The binder covers a patch of helices and loops on a group 1 truncated hemoglobin from Pseudorhodoplanes, a surface that mixes glycines, hydrophobic side chains and charged groups. Nothing here was measured: the structures and the effects on binding are all computed.

Target sequence: MRRSLYDSIGGFGTISKIVLSFYGKVLESEDAAPYFADVDMQQLIDHQTKFICSLLGGPASFTDDQIRLAHRSINVTDDAFNHIAALFVEALNDAKLPAADIDAIAKAFEAKRPLIVPR

The starting design, a 65-residue minibinder: SIEKDLFLYLLKQFKEDFGVDEELYQEMKKMLLKAKTEEDYDEFIKLFNKEYDRQAEMNPDFKFN

Predicted starting complex, target first:
């Protein structure tokens, strides 16, 4: 039986370290940082870790409507989404995840583009 | 440290989200407060992963806010 990506990576605590690394890269990026300017870092990492866990087949989930609502007022562009996704891949590489796992995670993240980028 | 403060926050959220037993929460918190080396943090993270998954299995319909 195939383990979920969530299980394969190691679980919630492990994913939160990756998300911390990712958020560090985001805050250093002039193009990405403004999207996160008004949020508490710890609260953001908690929410982002839960989102990523859910995305990877871990416990609990967000509905599509919850994801849309969370991004409704942020006005994320396709270019910003692409850049943020690239920073996430960098954090996954820094964590030494196998290339196949990174590819699968990136595809799962990409699938959420229609909920995050307004049309 | 930034990492220790983050994990203290996440542990508190975990307790609040799942209603985790106060004794277990305090034991995990004590381990985290005593952590000094990367190996100490790895030990905490391994326990946190295990307990998170256990709580999620006990609460299969749990929804995040």
């Amino acid at each position: 039986m195939r383990r979920s990506l969530y299980d394969s990576i190691g679980g919630f605590g492990t994913i939160s370290k990756i998300v911390l690394s990712f958020y560090g890269k985001v805050l250093e990026s002039e193009d990405a940082a403004p999207y996160f300017a008004d949020v508490d870092m710890q609260q953001l990492i908690d929410h982002q870790t839960k989102f990523i866990c859910s995305l990877l087949g871990g416990p609990a989930s967000f509905t599509d409507d919850q994801i849309r609502l969370a991004h409704r007022s942020i006005n994320v562009t396709d270019d910003a989404f692409n850049h943020i996704a690239a920073l996430f891949v960098e954090a996954l590489n820094d964590a030494k995840l196998p290339a196949a796992d990174i590819d699968a995670i990136a595809k799962a993240f990409e699938a959420k583009r229609p909920l995050i980028v307004p049309r | 440290s930034i990492e220790k403060d983050l994990f203290l926050y996440l542990l508190k959220q975990f307790k609040e989200d799942f209603g985790v037993d106060e004794e277990l929460y305090q034991e995990m918190k004590k381990m985290l407060l005593k952590a000094k080396t990367e190996e100490d943090y790895d030990e905490f993270i391994k326990l946190f992963n295990k307990e998170y998954d256990r709580q999620a299995e006990m609460n299969p319909d749990f929804k995040f806010n």

The binder meets this surface with its first and third helices and its C-terminal loop. Each round edits the best binder so far, called the parent sequence, and is judged against it.

In round 1, is L6A+F7Y+F64L a gain or a loss for binding?

Prediction: Seemingly a large loss, with no reliable bound structure. In the parent's first helix, Leu6 rests against the target's Leu20, Gln42 and Ile45, and Phe7 against its Lys17. The binder's loop residue Phe64 lies on the target's Lys50, Ala60 and Phe62. Shrinking side chains at both ends of the interface may remove too much hydrophobic surface, though no single edit can be blamed.

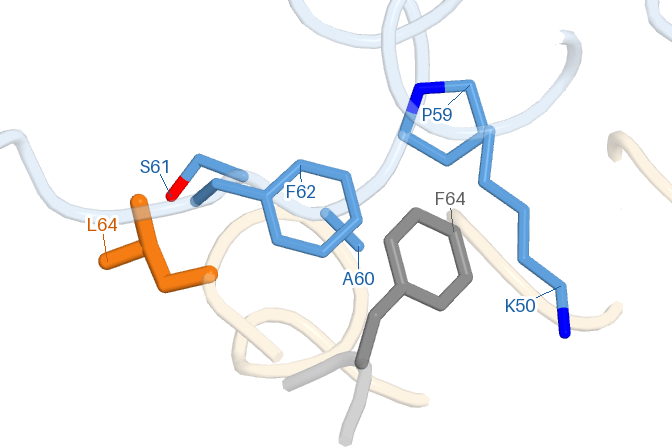
F64L, laid onto the parent's pose, near the target's Lys50, Ala60 and Phe62, with the old side chain gray, the new one orange and target residues blue. Dashes in these pictures mark polar contacts in a single prediction; the text goes by what most predictions agree on, which may be fewer bonds.

Is binding preserved, improved or reduced following E38L+D42E+N49Y in round 2?

Prediction: Greatly reduced, and the binder's placement becomes uncertain. All these edits are in the third helix. The parent's Glu38 forms a salt bridge with the target's Lys17, which Asp42 only grazes. Its Asn49 hydrogen-bonds to the target's backbone at Gly10, Phe12, Gly13 and Thr14. Leucine cannot form a salt bridge, and tyrosine is probably too bulky to replace a small amide so close to a backbone.

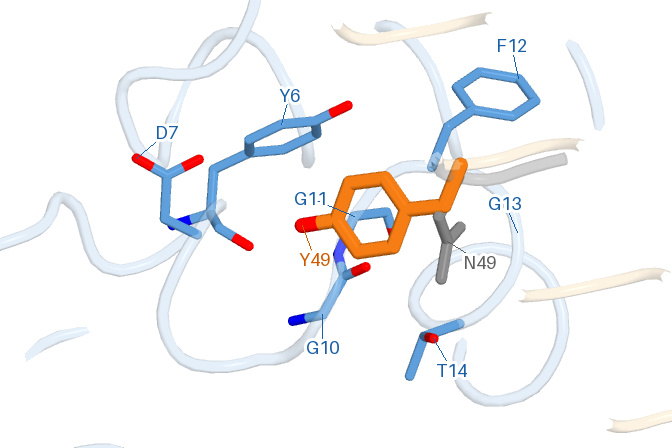
N49Y, laid onto the parent's pose, beside target residues Gly10 through Thr14.

How does L10A+E38A+D53N, in round 3, change affinity for the target?

Prediction: Probably lowers it sharply, as no dependable complex emerges. The alanines remove the side chains through which the binder's Leu10 touches the target's Asp46 and its Glu38 pairs with the target's Lys17. In the third helix, Asp53 hydrogen-bonds to the target's Tyr6 but sits near the like-charged target Asp7. Asparagine could ease that repulsion, but any benefit is hidden in the combined result.

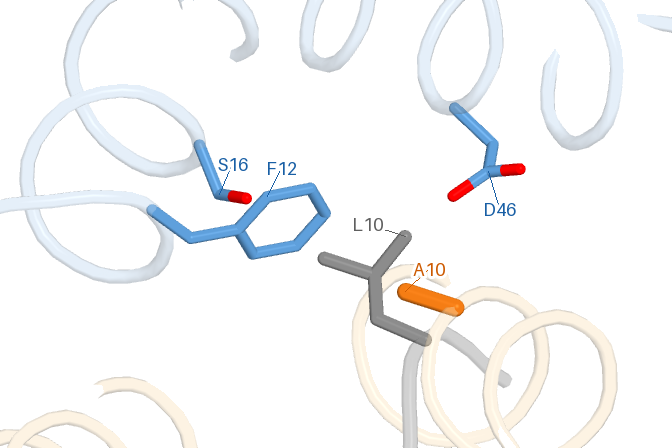
L10A with the target's Phe12, Ser16 and Asp46.

Is the binder improved by F7Y+Y52V+K63E in round 4?

Prediction: It appears not; binding worsens greatly and the docking is unresolved. The parent's Tyr52, in the third helix, lies against the target's Phe12 and Pro59, a span that valine may be too short to cover. F7Y adds a hydroxyl near the target's Lys17, and K63E reverses a loop charge that just brushes the target's Ser61. Their separate effects are unknown.

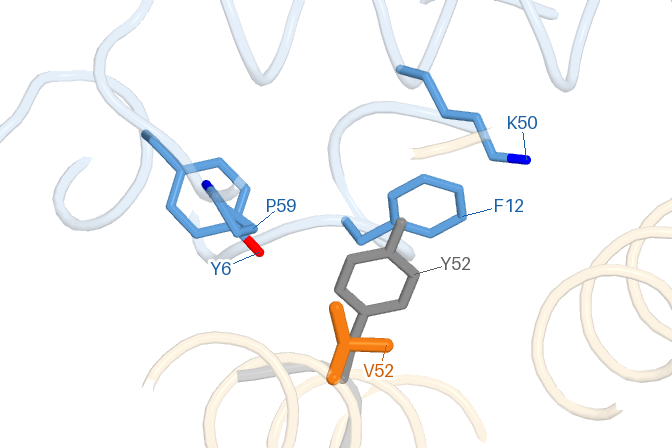
Y52V, laid onto the parent's pose, near the target's Phe12 and Pro59.

Assume F48L+D53R+F62M is introduced in round 5. Does binding drop?

Prediction: Yes, steeply, leaving no trustworthy pose. The binder's Phe48, in the third helix, meets the target's Phe12, and leucine gives up that aromatic pairing. Arginine at position 53 might suit the target's Asp7, but it replaces the acceptor for the hydrogen bond with the target's Tyr6. The binder's loop residue Phe62 has only glancing contact with the target's Ala60 and Ser61, so the helix edits are likelier causes.

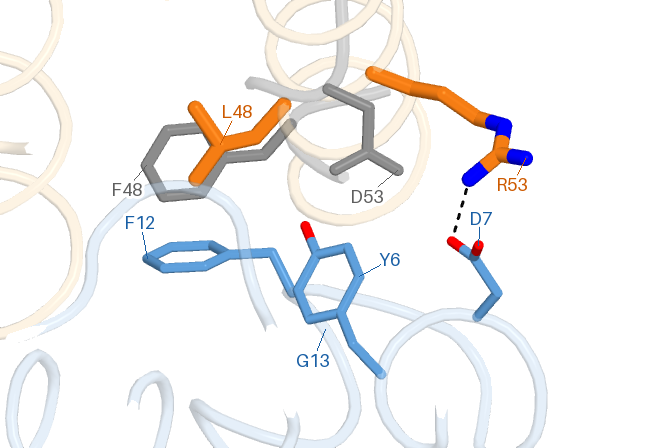
D53R and F48L with the target's Tyr6, Asp7, Phe12 and Gly13.

Is Y52W, in round 6, harmful or helpful?

Prediction: Harmful, apparently. The binder's Trp52 touches the target's Phe12 and Pro59 just as tyrosine does, so the contacts do not explain the decline. The larger ring reaches no new partner and may simply fit less well.

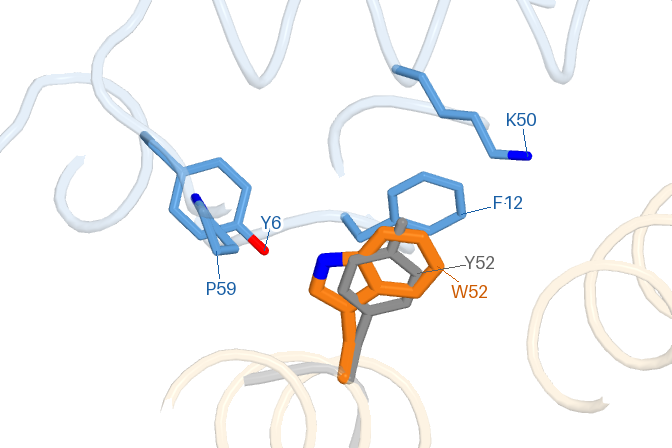
Y52W with the target's Tyr6, Phe12, Lys50 and Pro59.

Would you call E3K+A56M, in round 7, a gain or a loss?

Prediction: Seemingly a heavy loss, without a credible binding arrangement. The parent's Glu3, early in the first helix, forms a salt bridge with the target's Lys17, and lysine would put like charges there. A56M lengthens a third-helix side chain that touches the target's Pro59. Repulsion is a plausible cause, but the methionine is not tested separately.

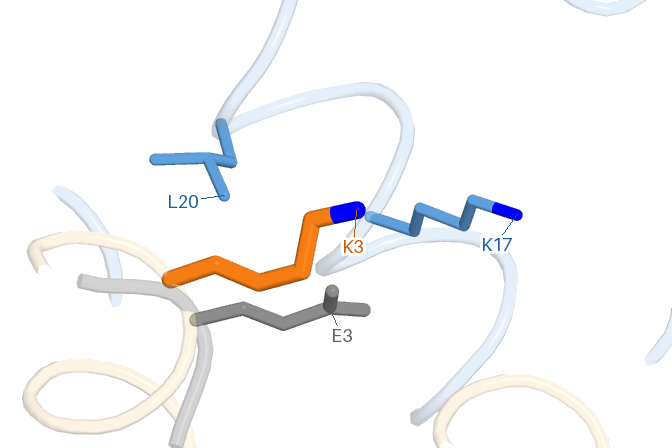
E3K with the target's Lys17 and Leu20.

Following L6V in round 8, is binding preserved, improved or reduced?

Prediction: Improved. The binder's Val6 keeps leucine's contacts with the target's Leu20 and Ile45 but lets go of its Gln42. Along the same helix, Phe7 now reaches the target's Ser16, Tyr9 its Asp46 and Leu10 its Ile45. The binder's Glu3 loses its salt bridge, and its Asp5 loses a backbone hydrogen bond to the target's Gln42. A shorter hydrophobic side chain perhaps lets the helix settle better, outweighing those losses. L6V joins the parent sequence.

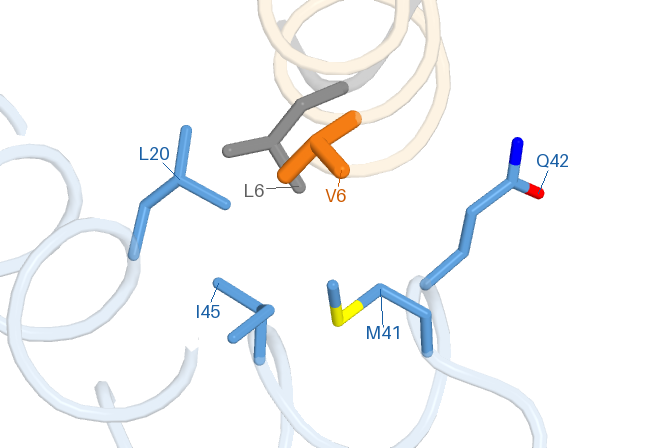
L6V with the target's Leu20, Met41, Gln42 and Ile45.

What does I45Y do to affinity in round 9?

Prediction: Probably lowers it. The binder's Ile45, in the third helix, now sits against the target's Gly13 and Thr14. Tyrosine leaves both for the target's Lys17, and a new backbone hydrogen bond between the binder's Phe64 and the target's Gln66 does not make up the difference. Glycine offers a shallow surface that a compact side chain may cover better.

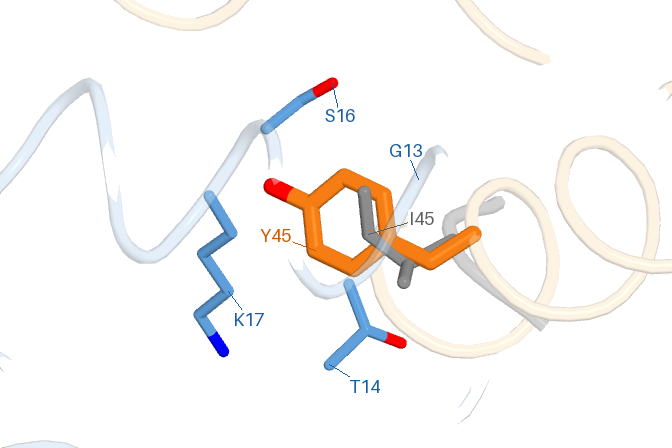
I45Y with the target's Gly13, Thr14, Ser16 and Lys17.

Does F64Y+N65S improve the binder in round 10?

Prediction: It appears so. The binder's Tyr64 keeps the ring contacts with the target's Lys50, Ala60 and Phe62. Its Ser65, like the asparagine before it, skims the target's Phe62, and also brushes its Gln66. These small differences neither explain the gain nor show which edit supplies it. Both are carried forward.

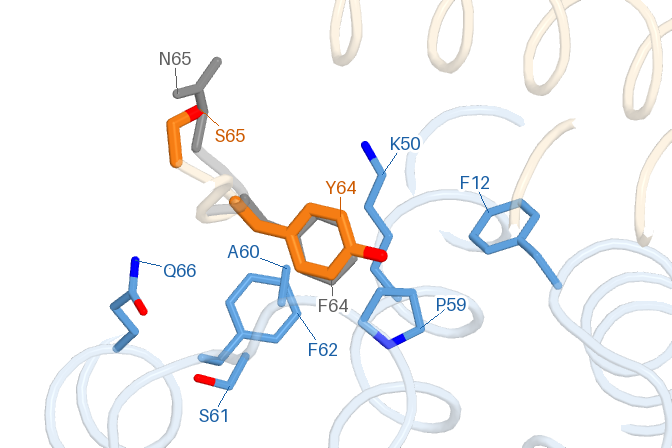
F64Y and N65S with the target's Lys50, Ala60, Phe62 and Gln66.

Suppose round 11 introduces V6T+F48R+Y52R. Does binding fall?

Prediction: Yes, a long way, and no convincing complex forms. In the parent, Val6 touches the target's Ile45, Phe48 its Phe12 and Gly13, and Tyr52 its Phe12 and Pro59. Each edit puts a polar or charged group against a largely nonpolar surface. Burying such groups without partners is costly, which could account for the joint result.

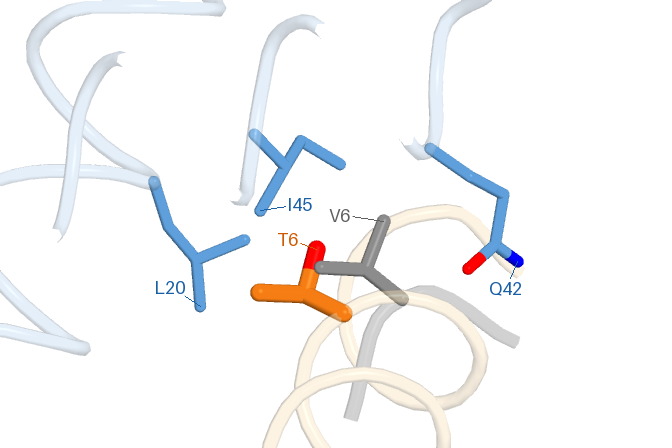
V6T with the target's Leu20, Gln42 and Ile45.

In round 12, is Q13K+M28L harmful or helpful?

Prediction: Neither, apparently. The binder's Lys13, in the first helix, leans on the target's Asp46 as glutamine does, with no salt bridge despite the opposite charges. Position 28, in the second helix, has no lasting target contact with either side chain. The binder's Ile45 picks up the target's Lys17 to no evident benefit, and the parent sequence stands.

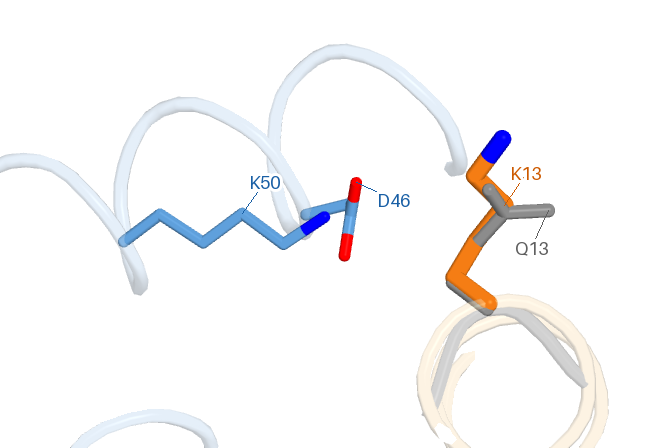
Q13K with the target's Asp46 and Lys50.

Is Q13K+A56L+F62Y, in round 13, a gain or a loss in your view?

Prediction: Seemingly a gain. The binder's Lys13 again meets the target's Asp46. Its Leu56 puts a larger hydrophobic group on the target's Pro59, while its Tyr62 touches the target's Ala60 more lightly than phenylalanine does. Elsewhere, the binder's Ile45 adds the target's Lys17, and its Tyr64 adds the target's Ser61. Against that, the binder's Tyr52 leaves the target's Pro59, its Ile2 eases off the target's Met41, and its Asp17 nears the like-charged target Asp46. Better cover of the proline is a reasonable guess, but no edit is isolated. All three enter the parent sequence.

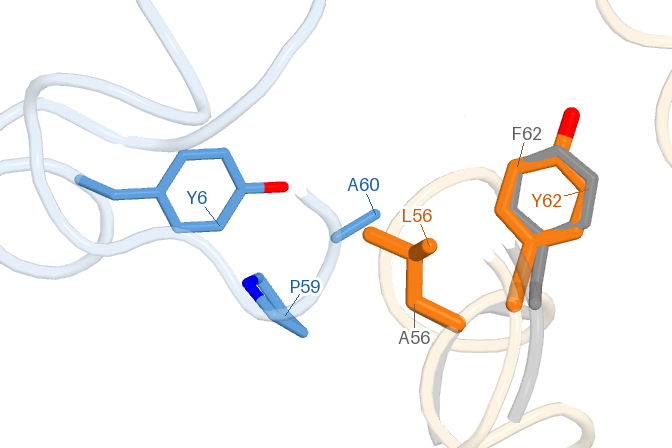
A56L and F62Y with the target's Tyr6, Pro59 and Ala60.

Does I45Y+Y64H preserve, improve or reduce binding in round 14?

Prediction: It reduces binding severely, and the bound position is left in doubt. The parent's Ile45 covers the target's Gly13, Thr14 and Lys17. Its Tyr64 lies across the target's Lys50, Ala60, Ser61 and Phe62, with a hydrogen bond between its backbone and that of Ser61. I45Y alone is already unfavorable in round 9, and histidine's smaller, more polar ring may compound the damage.

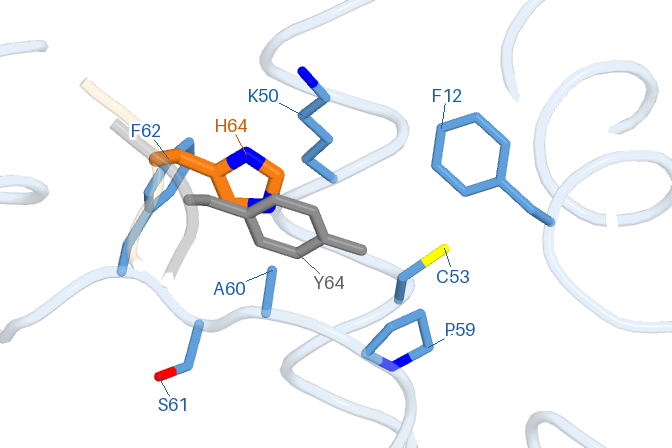
Y64H with the target's Lys50, Ala60, Ser61 and Phe62.

How does I2L+Y9F change affinity in round 15?

Prediction: Probably leaves it about the same. The binder's Ile2 only grazes the target's Met41, and leucine makes no consistent contact. Its Phe9 rests on the target's Gln42 and Gln43 as tyrosine does, suggesting that the hydroxyl contributes little. Neither edit is kept.

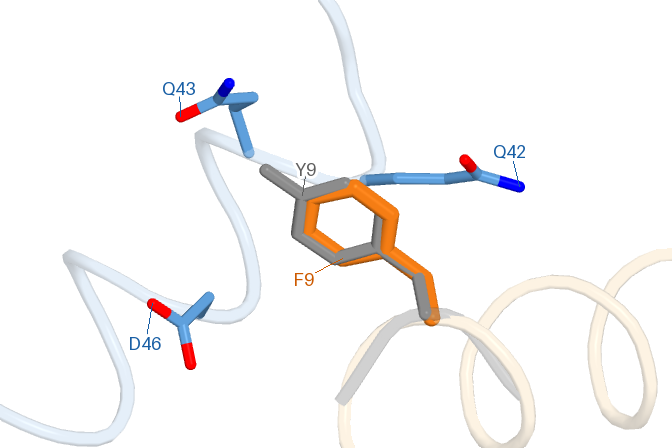
Y9F with the target's Gln42, Gln43 and Asp46.

Is the binder improved by Y9F+I45M in round 16?

Prediction: It appears not; binding worsens. The binder's Phe9 again keeps its contacts with the target's Gln42 and Gln43. Its Met45 retains the target's Gly13 and Lys17 but loses Thr14, a contact that tyrosine also gives up. Since Y9F is tolerated in round 15, the flexible, unbranched methionine is the likelier cause.

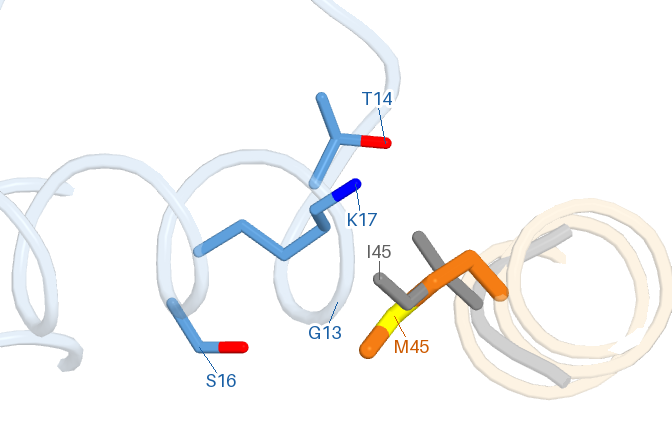
I45M with the target's Gly13, Thr14, Ser16 and Lys17.

The best design overall comes from round 13 and carries L6V+Q13K+A56L+F62Y+F64Y+N65S. It is predicted to bind far better than the starting design, and its interface is modelled with confidence.

Its sequence: SIEKDVFLYLLKKFKEDFGVDEELYQEMKKMLLKAKTEEDYDEFIKLFNKEYDRQLEMNPDYKYS

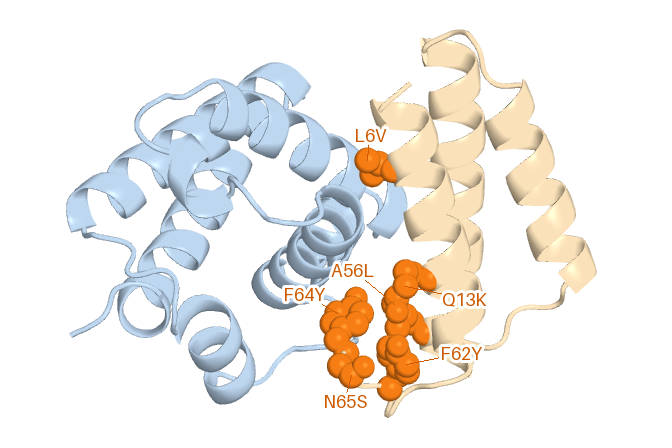
The whole final complex, with the target pale blue, the binder pale orange and the side chains that differ from the start as orange spheres.

For this target, the predictions favor closely fitted hydrophobic side chains. The clearest preferences on the binder are valine over leucine at position 6, against the target's Ile45; isoleucine at 45, over the target's Gly13 and Thr14; and tyrosine over tryptophan at 52, beside the target's Phe12. Combined edits also support phenylalanine at 48 on that same Phe12, leucine at 56 on the target's Pro59, and tyrosine at 64 across the target's Lys50 and Ala60 to Phe62. In the first helix, the binder's Phe7 and Leu10 add hydrophobic contact, and either phenylalanine or tyrosine seems to serve at 9.

The modelled polar anchors are worth keeping, although none is tested alone. The binder's Asn49 hydrogen-bonds to the target's glycine-rich turn, and its Asp53 to the target's Tyr6. Its Glu38 and Asp42 pair with the target's Lys17, and its Asp17 with the target's Lys50. The predictions argue against long or bulky side chains at binder position 45 and a larger ring at 52. More tentatively, they disfavor positive charge facing the target's Lys17, arginines beside its Phe12, and stripping several established contacts at once.